Side-chain recognition in a minibinder for lipoprotein LpqH

The target, lipoprotein LpqH from Mycobacteriaceae: MVCQAMGGNMNIAIGQGTTGISAVVSEGDTPTVTAVGLGNVNGVTLAVGAGAGEATAVKDGNTYKISGNATGIDMANPMSPVNKPFEIEVTCP

The starting minibinder, 85 residues long: DNNSERKARELLEVFLRGLREMKKAKEKGDKKLIKKAYAKYRKKLEEYKNSGNGAYLNMAFTGLEEVKEDPDYVDAFIRFVKLFL

Predicted structure:
Amino acid sequence: MVCQAMGGNMNIAIGQGTTGISAVVSEGDTPTVTAVGLGNVNGVTLAVGAGAGEATAVKDGNTYKISGNATGIDMANPMSPVNKPFEIEVTCP
Amino acid sequence: DNNSERKARELLEVFLRGLREMKKAKEKGDKKLIKKAYAKYRKKLEEYKNSGNGAYLNMAFTGLEEVKEDPDYVDAFIRFVKLFL
Repeated sequence: MVCQAMGGNMNIAIGQGTTGISAVVSEGDTPTVTAVGLGNVNGVTLAVGAGAGEATAVKDGNTYKISGNATGIDMANPMSPVNKPFEIEVTCP
Repeated sequence: DNNSERKARELLEVFLRGLREMKKAKEKGDKKLIKKAYAKYRKKLEEYKNSGNGAYLNMAFTGLEEVKEDPDYVDAFIRFVKLFL
């Protein structure tokens, strides 16, 4: 678990490699989500960013609850893009 | 901020260039060229690790790895990254 403030954003990382989750949210008590990288989970690569997907975040103390709909690639049918709901909860140290 | 947004676009364009180079290598049927392109662009993307764009970097590393392991995914990843540009 890594949480690092940079340039007005909080960079949140969970795990390692292609199975890890990364999120970028704004600093402060009412964060907005800039981007989410969900890696590859069960053969589906998913992300949220400008132009694709949507996400919101709620901060309670050091805990972020991030949820939305990610856009991605299902490796079983890679030419048909998918949208999947997601929810993650992260407590920064 | 605008610097972070500029770096995000740069990062995604580096990723796209890597995918296109891997696609060319795939069309030649040369697995060594695919691995060379992977290593080259993996290294270029490392330059963005402190840019505040960890989520896009995660997406880029994931995509390059998937295409290196199975180049038949390259066109899907090119289309995918373009959604964010």

The site is a stretch of β-strands and adjoining loops. Small target residues, including S22, A35, G37, G39 and A47, make up much of it, alongside a hydrophobic group formed by I73, M75 and P78. The binder meets this surface with its third and fourth helices.

All structures and binding changes here are computed by a model, not measured. Each candidate carries mutations in the binder and is compared with the reference, the best design so far, which at first is the starting sequence.

The first candidate is E66D/F84L. Binder E66 hydrogen-bonds to target N40 and touches M75, while binder F84 covers target A47, V48, G49 and A52. The pair is predicted to diminish binding greatly, and no reliable complex emerges. Both side chains shrink, so lost reach is a plausible cause, though their effects cannot be separated.

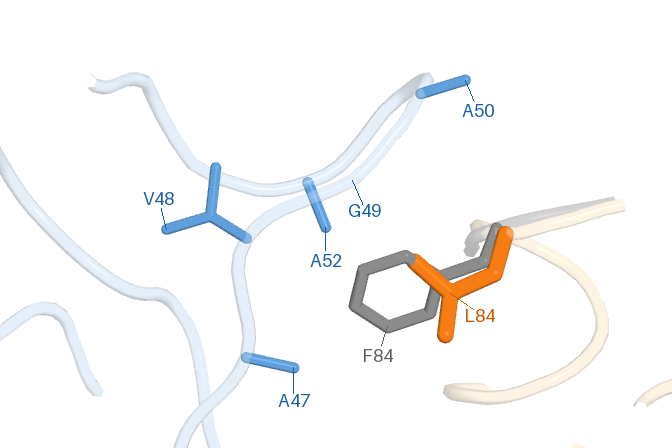
F84L is shown with the old side chain in gray, the new one in orange, and target A47, V48, G49, A50 and A52 in blue. Each close-up shows one of several predicted models, with close polar atoms joined by dashes; the text counts only contacts that most of the models share.

I34V/E66I changes the same glutamate, along with I34, which has no lasting contact with the target. This candidate is a better predicted binder and becomes the reference. I66 gives up the hydrogen bond but still lies against target N40 and M75. Binder T62 gains contact with target N40, and binder A76 loses target I73. A nonpolar side chain probably suits the neighboring methionine, although V34, still outside the interface, may contribute.

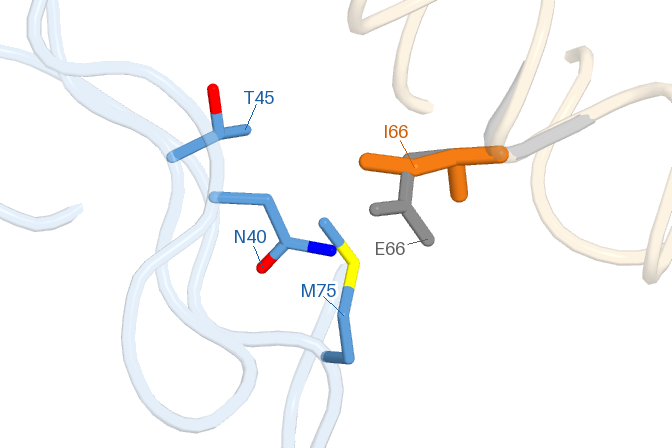
E66I is shown beside target N40, T45 and M75.

F77L/F84K replaces two rings: F77, which rests on target T45, I73 and M75, and F84, over the target patch around A47. By the model, this candidate is far less likely to bind, and its placement is uncertain. Lysine would bring a charge to a nonpolar patch, and leucine may cover less than the ring it replaces.

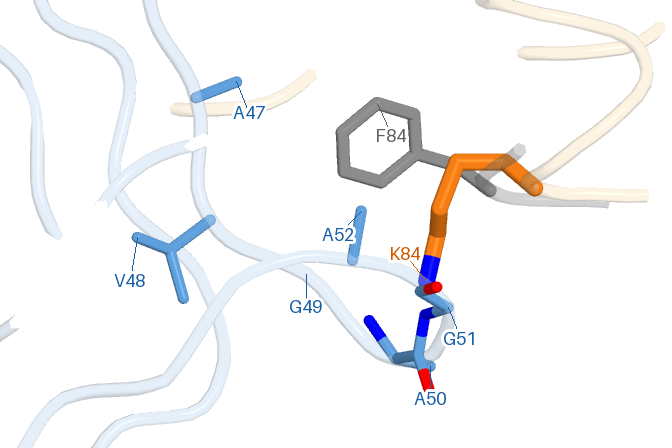
F84K, superimposed on the earlier design's pose, is shown with target A47 through A52.

E65F/F84W puts a ring at E65, which touches target T18, and enlarges the one over target A47 and G49. The change is expected to hurt badly, and the model finds no dependable arrangement. Tryptophan may be too bulky for the patch, but F65 could also be responsible.

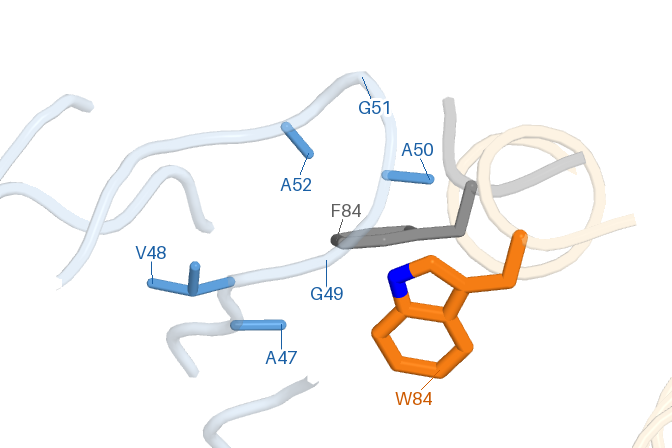
F84W is shown against target A47 through A52.

In E5R/F61L, neither original residue has a steady partner on the target. The mutations are predicted to boost binding, and both are carried forward. R5 stays clear of the interface, L61 only grazes target T18, and a hydrogen bond from binder N58 to target S22 is lost. These contacts do not explain the gain.

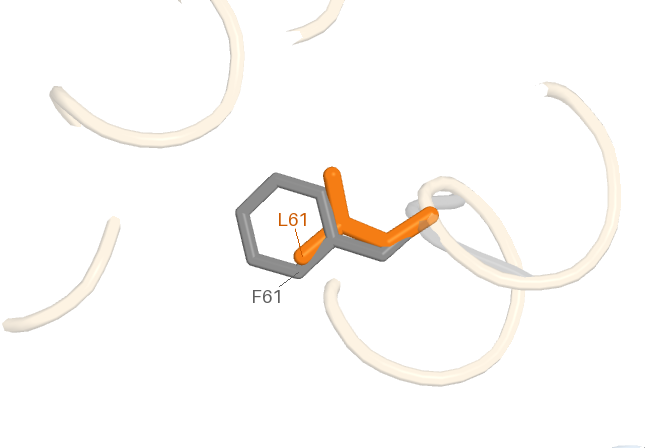
F61L is shown with no target residue near enough to draw.

N58D/F80Y alters N58, which hydrogen-bonds to the target backbone at G20 and G39, and F80, which lies on target T71, G72 and I73. The result is a much poorer predicted binder with no well-defined position. Aspartate lacks the amide hydrogens of asparagine and could not donate to backbone carbonyls, a likely cost, though the tyrosine's share is not isolated.

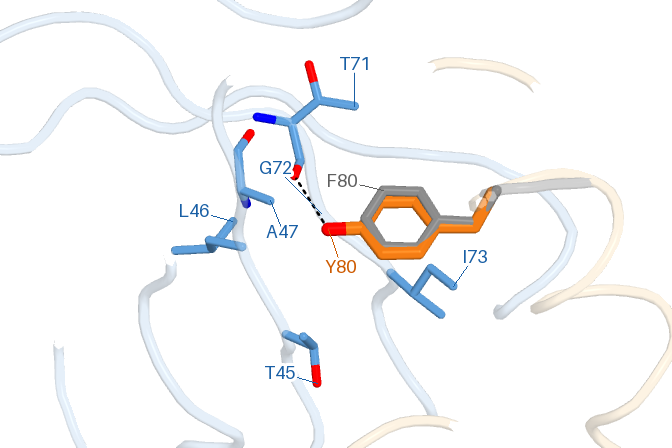
F80Y is shown among target T45, L46, A47, T71, G72 and I73.

Y73E/F80Y repeats the tyrosine over target T71 to I73 and replaces Y73, which touches target M75 and P78 and bonds to the M75 backbone. This combination is predicted to be strongly deleterious. Its contacts cannot be read with confidence, but a carboxylate is probably a poor partner for methionine and proline.

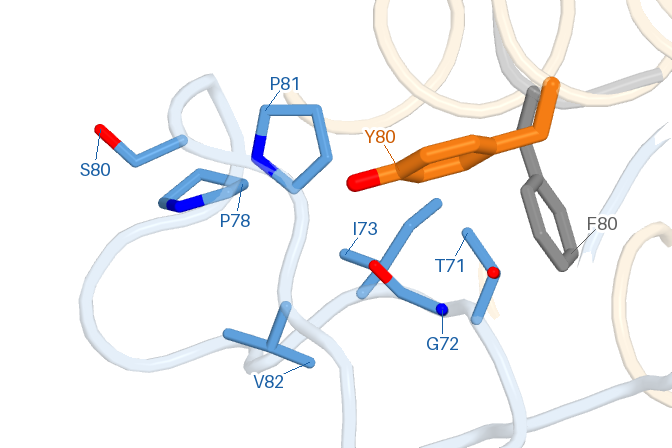
F80Y, overlaid on the earlier design's pose, is shown near target T71, G72, I73 and P78.

A55L/F77Y enlarges A55, which sits against target S22, A35 and V36, and adds a hydroxyl to the ring on target T45, I73 and M75. The model rates this candidate far less likely to bind and cannot place it reliably. Alanine lets a helix approach a sheet closely, so leucine may hold the two apart. The hydroxyl may also be costly to bury.

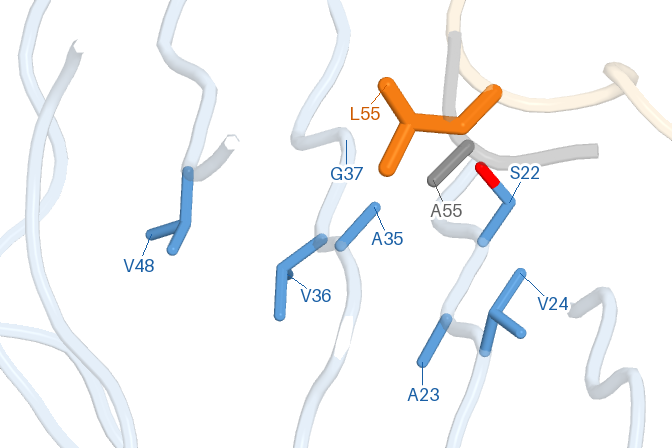
A55L is shown facing target S22, A23, V24, A35, V36 and G37.

G54Q/A55N changes that alanine together with G54, whose backbone hydrogen-bonds to target N11. Binding is predicted to diminish sharply, and no convincing complex forms. As with leucine, crowding at position 55 is a reasonable inference, though glutamine may play a part.

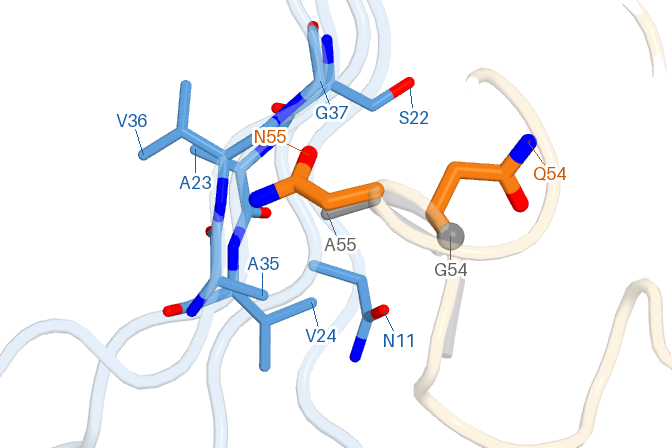
G54Q and A55N, set on the earlier design's pose, are shown near target N11, S22, A35 and V36.

F77H/L83E replaces the ring on target T45, I73 and M75 and a leucine that touches target A52. The pair is expected to hurt severely, leaving the binding geometry unresolved. Both mutations make hydrophobic contacts more polar, probably adding a cost for shedding water.

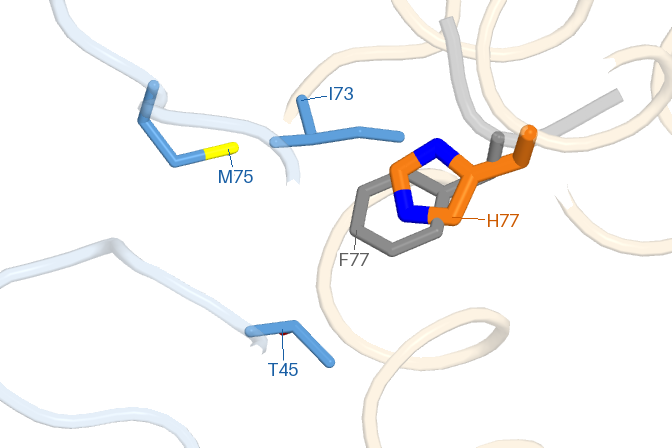
F77H is shown with target T45, I73 and M75.

T62I/A76M adds bulk at T62, which meets target T18, G39 and N40, and at A76, which meets target P78. This is a far poorer predicted binder, with no trustworthy fit to inspect. Either position may have too little room for the larger side chain.

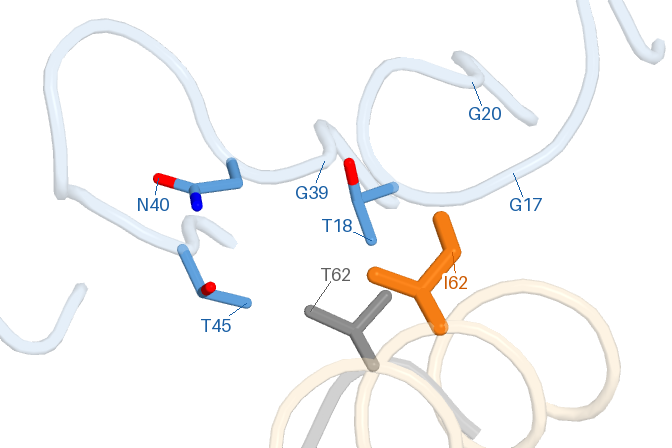
T62I is shown near target T18, G20, G39 and N40.

E65Q/I66V removes the charge beside target T18 and shortens I66, which in the reference touches target N40, T45 and M75. Conservative as they are, the mutations are predicted to be strongly deleterious. Q65 keeps its contact, and V66 retains target N40 and M75 but misses T45. Binder F80 loses target T71, while binder N58 and A76 gain contacts. The extra carbon of isoleucine may matter, though these small shifts hardly explain so large an effect.

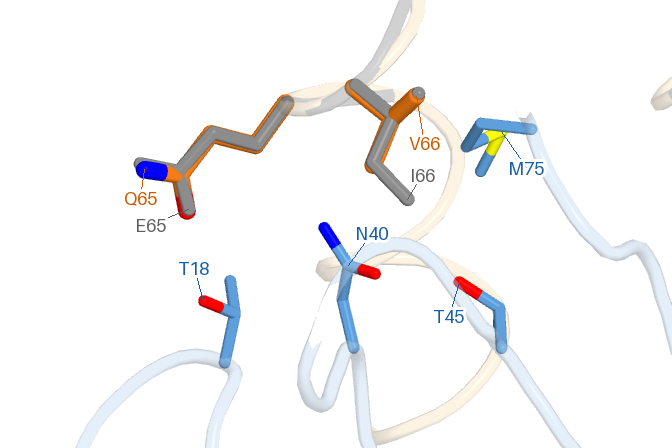
E65Q and I66V are shown with target T18, N40, T45 and M75.

N53L/E65K alters a loop residue that brushes target N11 and reverses the charge next to target T18. Binding becomes much less likely, by the model, and no clear orientation is found. The modest original contacts offer little explanation.

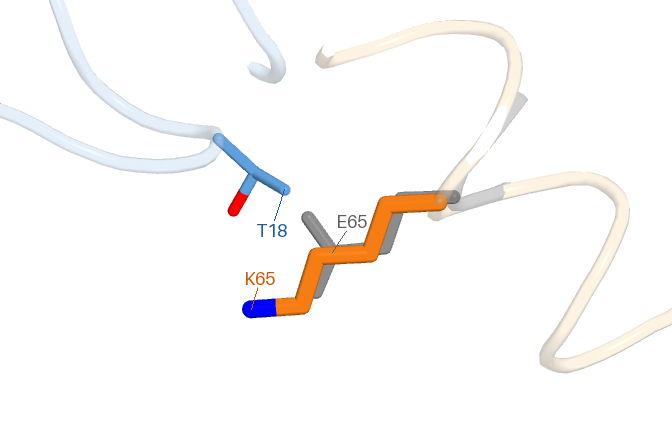
E65K is shown beside target T18.

T62E/E65D places an acid where threonine meets target T18, G39 and N40, and shortens the glutamate on target T18. The candidate is a much poorer predicted binder. E62 bonds to the target N40 backbone but leaves T18, which D65 only skims. Binder N58 loses target G37 and its bond to G39, and binder M59 loses target A47. The longer side chain at 62 seems to gain its bond by unsettling the third helix.

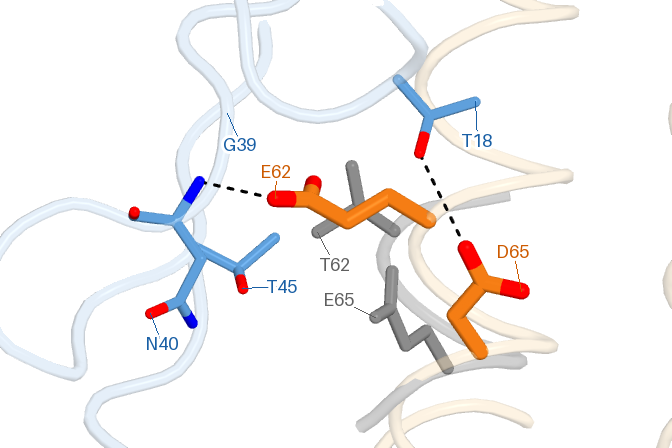
T62E and E65D are shown with target T18, G39, N40 and T45.

D1S/F15Y changes the first residue, in glancing contact with target G7, and F15, which has no regular target contact. The pair is predicted to be beneficial, and this candidate becomes the reference. The new residues engage the target no more than the old ones did. Binder Y73 loses its bond to the target M75 backbone, and binder F84 loses target V48, so the interface gives no evident reason for the improvement.

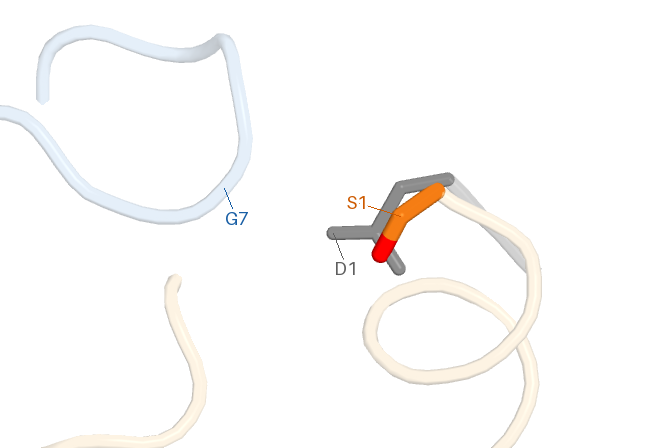
D1S is shown near target G7.

E65D/F80Y combines two mutations seen earlier, at the contacts with target T18 and with target T71, G72 and I73. Together they are predicted to be neutral, and the reference stands. Both residues keep their partners, and Y80 adds hydrogen bonds to the target backbone at A47 and T71. Binder F84 regains target V48 as binder L83 loses target A52. Tyrosine can evidently fit, which points to N58D and Y73E in the earlier losses, and tolerance of D65 likewise points to T62E, although the reference has since changed.

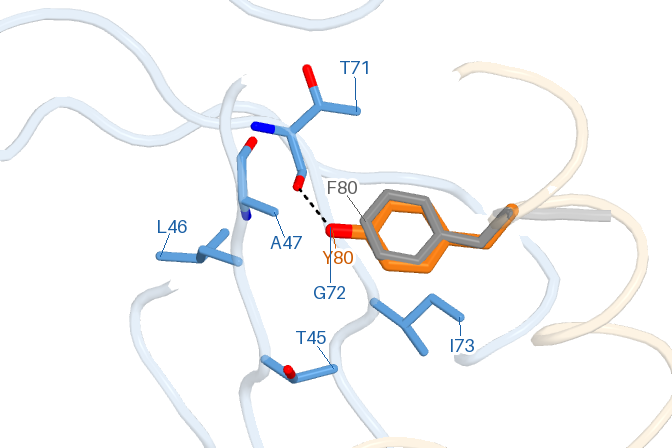
F80Y is shown with target T45 to A47 and T71 to I73.

G54F/L83R replaces the glycine bonded to target N11 and the leucine on target A52. This candidate is about as likely to bind as the reference, by the model, and is not kept. F54 preserves the backbone bond and spreads over target V2, N11, I12, A13 and T18, while binder N53 gains a backbone bond to target N11. R83 makes only faint contacts. A gain at one position may offset a loss at the other, and the room at 54 suggests that A55N was the greater burden in G54Q/A55N.

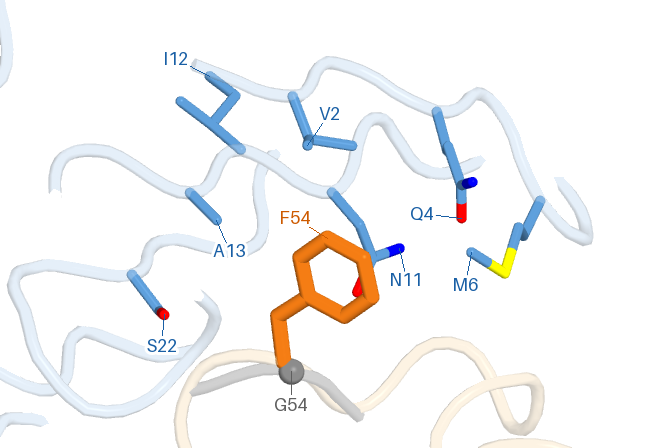
G54F is shown near target V2, N11, I12 and A13.

E65L/Y73K changes the residues lying on target T18 and on target M75 and P78. It is expected to hurt, though less than the other deleterious pairs. Both new side chains keep those contacts, and binder N58 gains a bond to target S22. The methylene chain of lysine may be a partial substitute for the ring, but the leucine could also account for the decline.

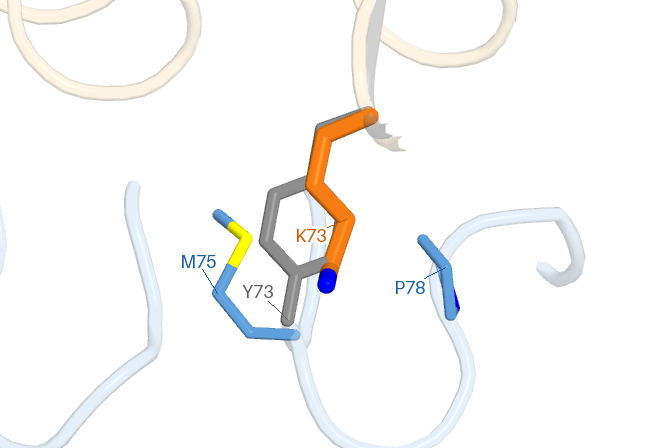
Y73K is shown against target M75 and P78.

R6S/T62S replaces an arginine with no steady target partner and trims the threonine on target T18, G39 and N40. The mutations are predicted to diminish binding greatly. S6 remains off the interface, and S62 keeps only a light touch on target T18. Loss of the threonine methyl group is the likelier cause, though an indirect effect of R6S is possible.

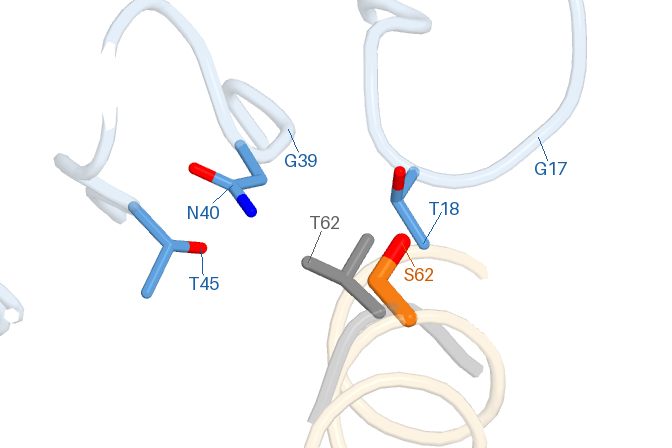
T62S is shown with target G17, T18, G39, N40 and T45.

The best design overall carries D1S/E5R/F15Y/I34V/F61L/E66I. It is a far better predicted binder than the starting design, and its interface is modelled with confidence.

Its sequence: SNNSRRKARELLEVYLRGLREMKKAKEKGDKKLVKKAYAKYRKKLEEYKNSGNGAYLNMALTGLEIVKEDPDYVDAFIRFVKLFL

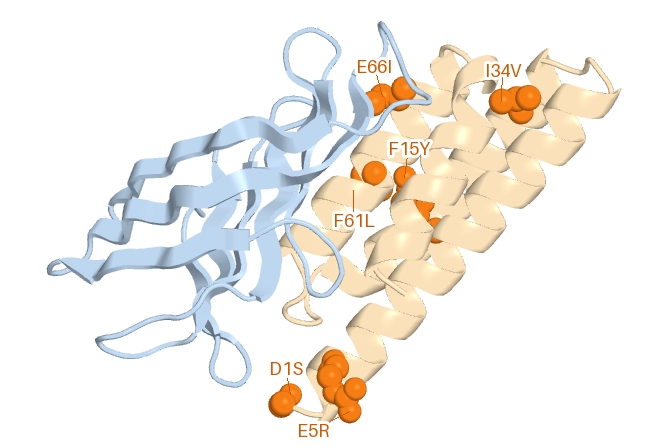
The whole final complex is shown with the target in pale blue, the binder in pale orange, and the mutated side chains as orange spheres.

The predictions favor a third helix that fits closely against the target's strands. That means a small residue at binder position 55, an asparagine at 58 to bond to the target backbone at G20 and G39, and a threonine at 62, where both smaller and larger replacements accompany large predicted losses. At binder position 66 they favor isoleucine against target N40, T45 and M75. Binder Y56 and M59 also form part of the interface, but are never varied.

On the fourth helix, the predictions favor aromatic rings: Y73 on target M75 and P78, F77 on target T45, I73 and M75, phenylalanine or tyrosine at 80 over target T71 to I73, and F84 on target A47, G49 and A52. They argue against acids at binder positions 58, 62 and 73, bulk at 55, and replacing F77 or F84, although paired mutations leave each assignment an inference. Added contacts alone do not ensure better predicted binding, and some favored changes lie at or beyond the edge of the interface, leaving its close-fitting residues in place.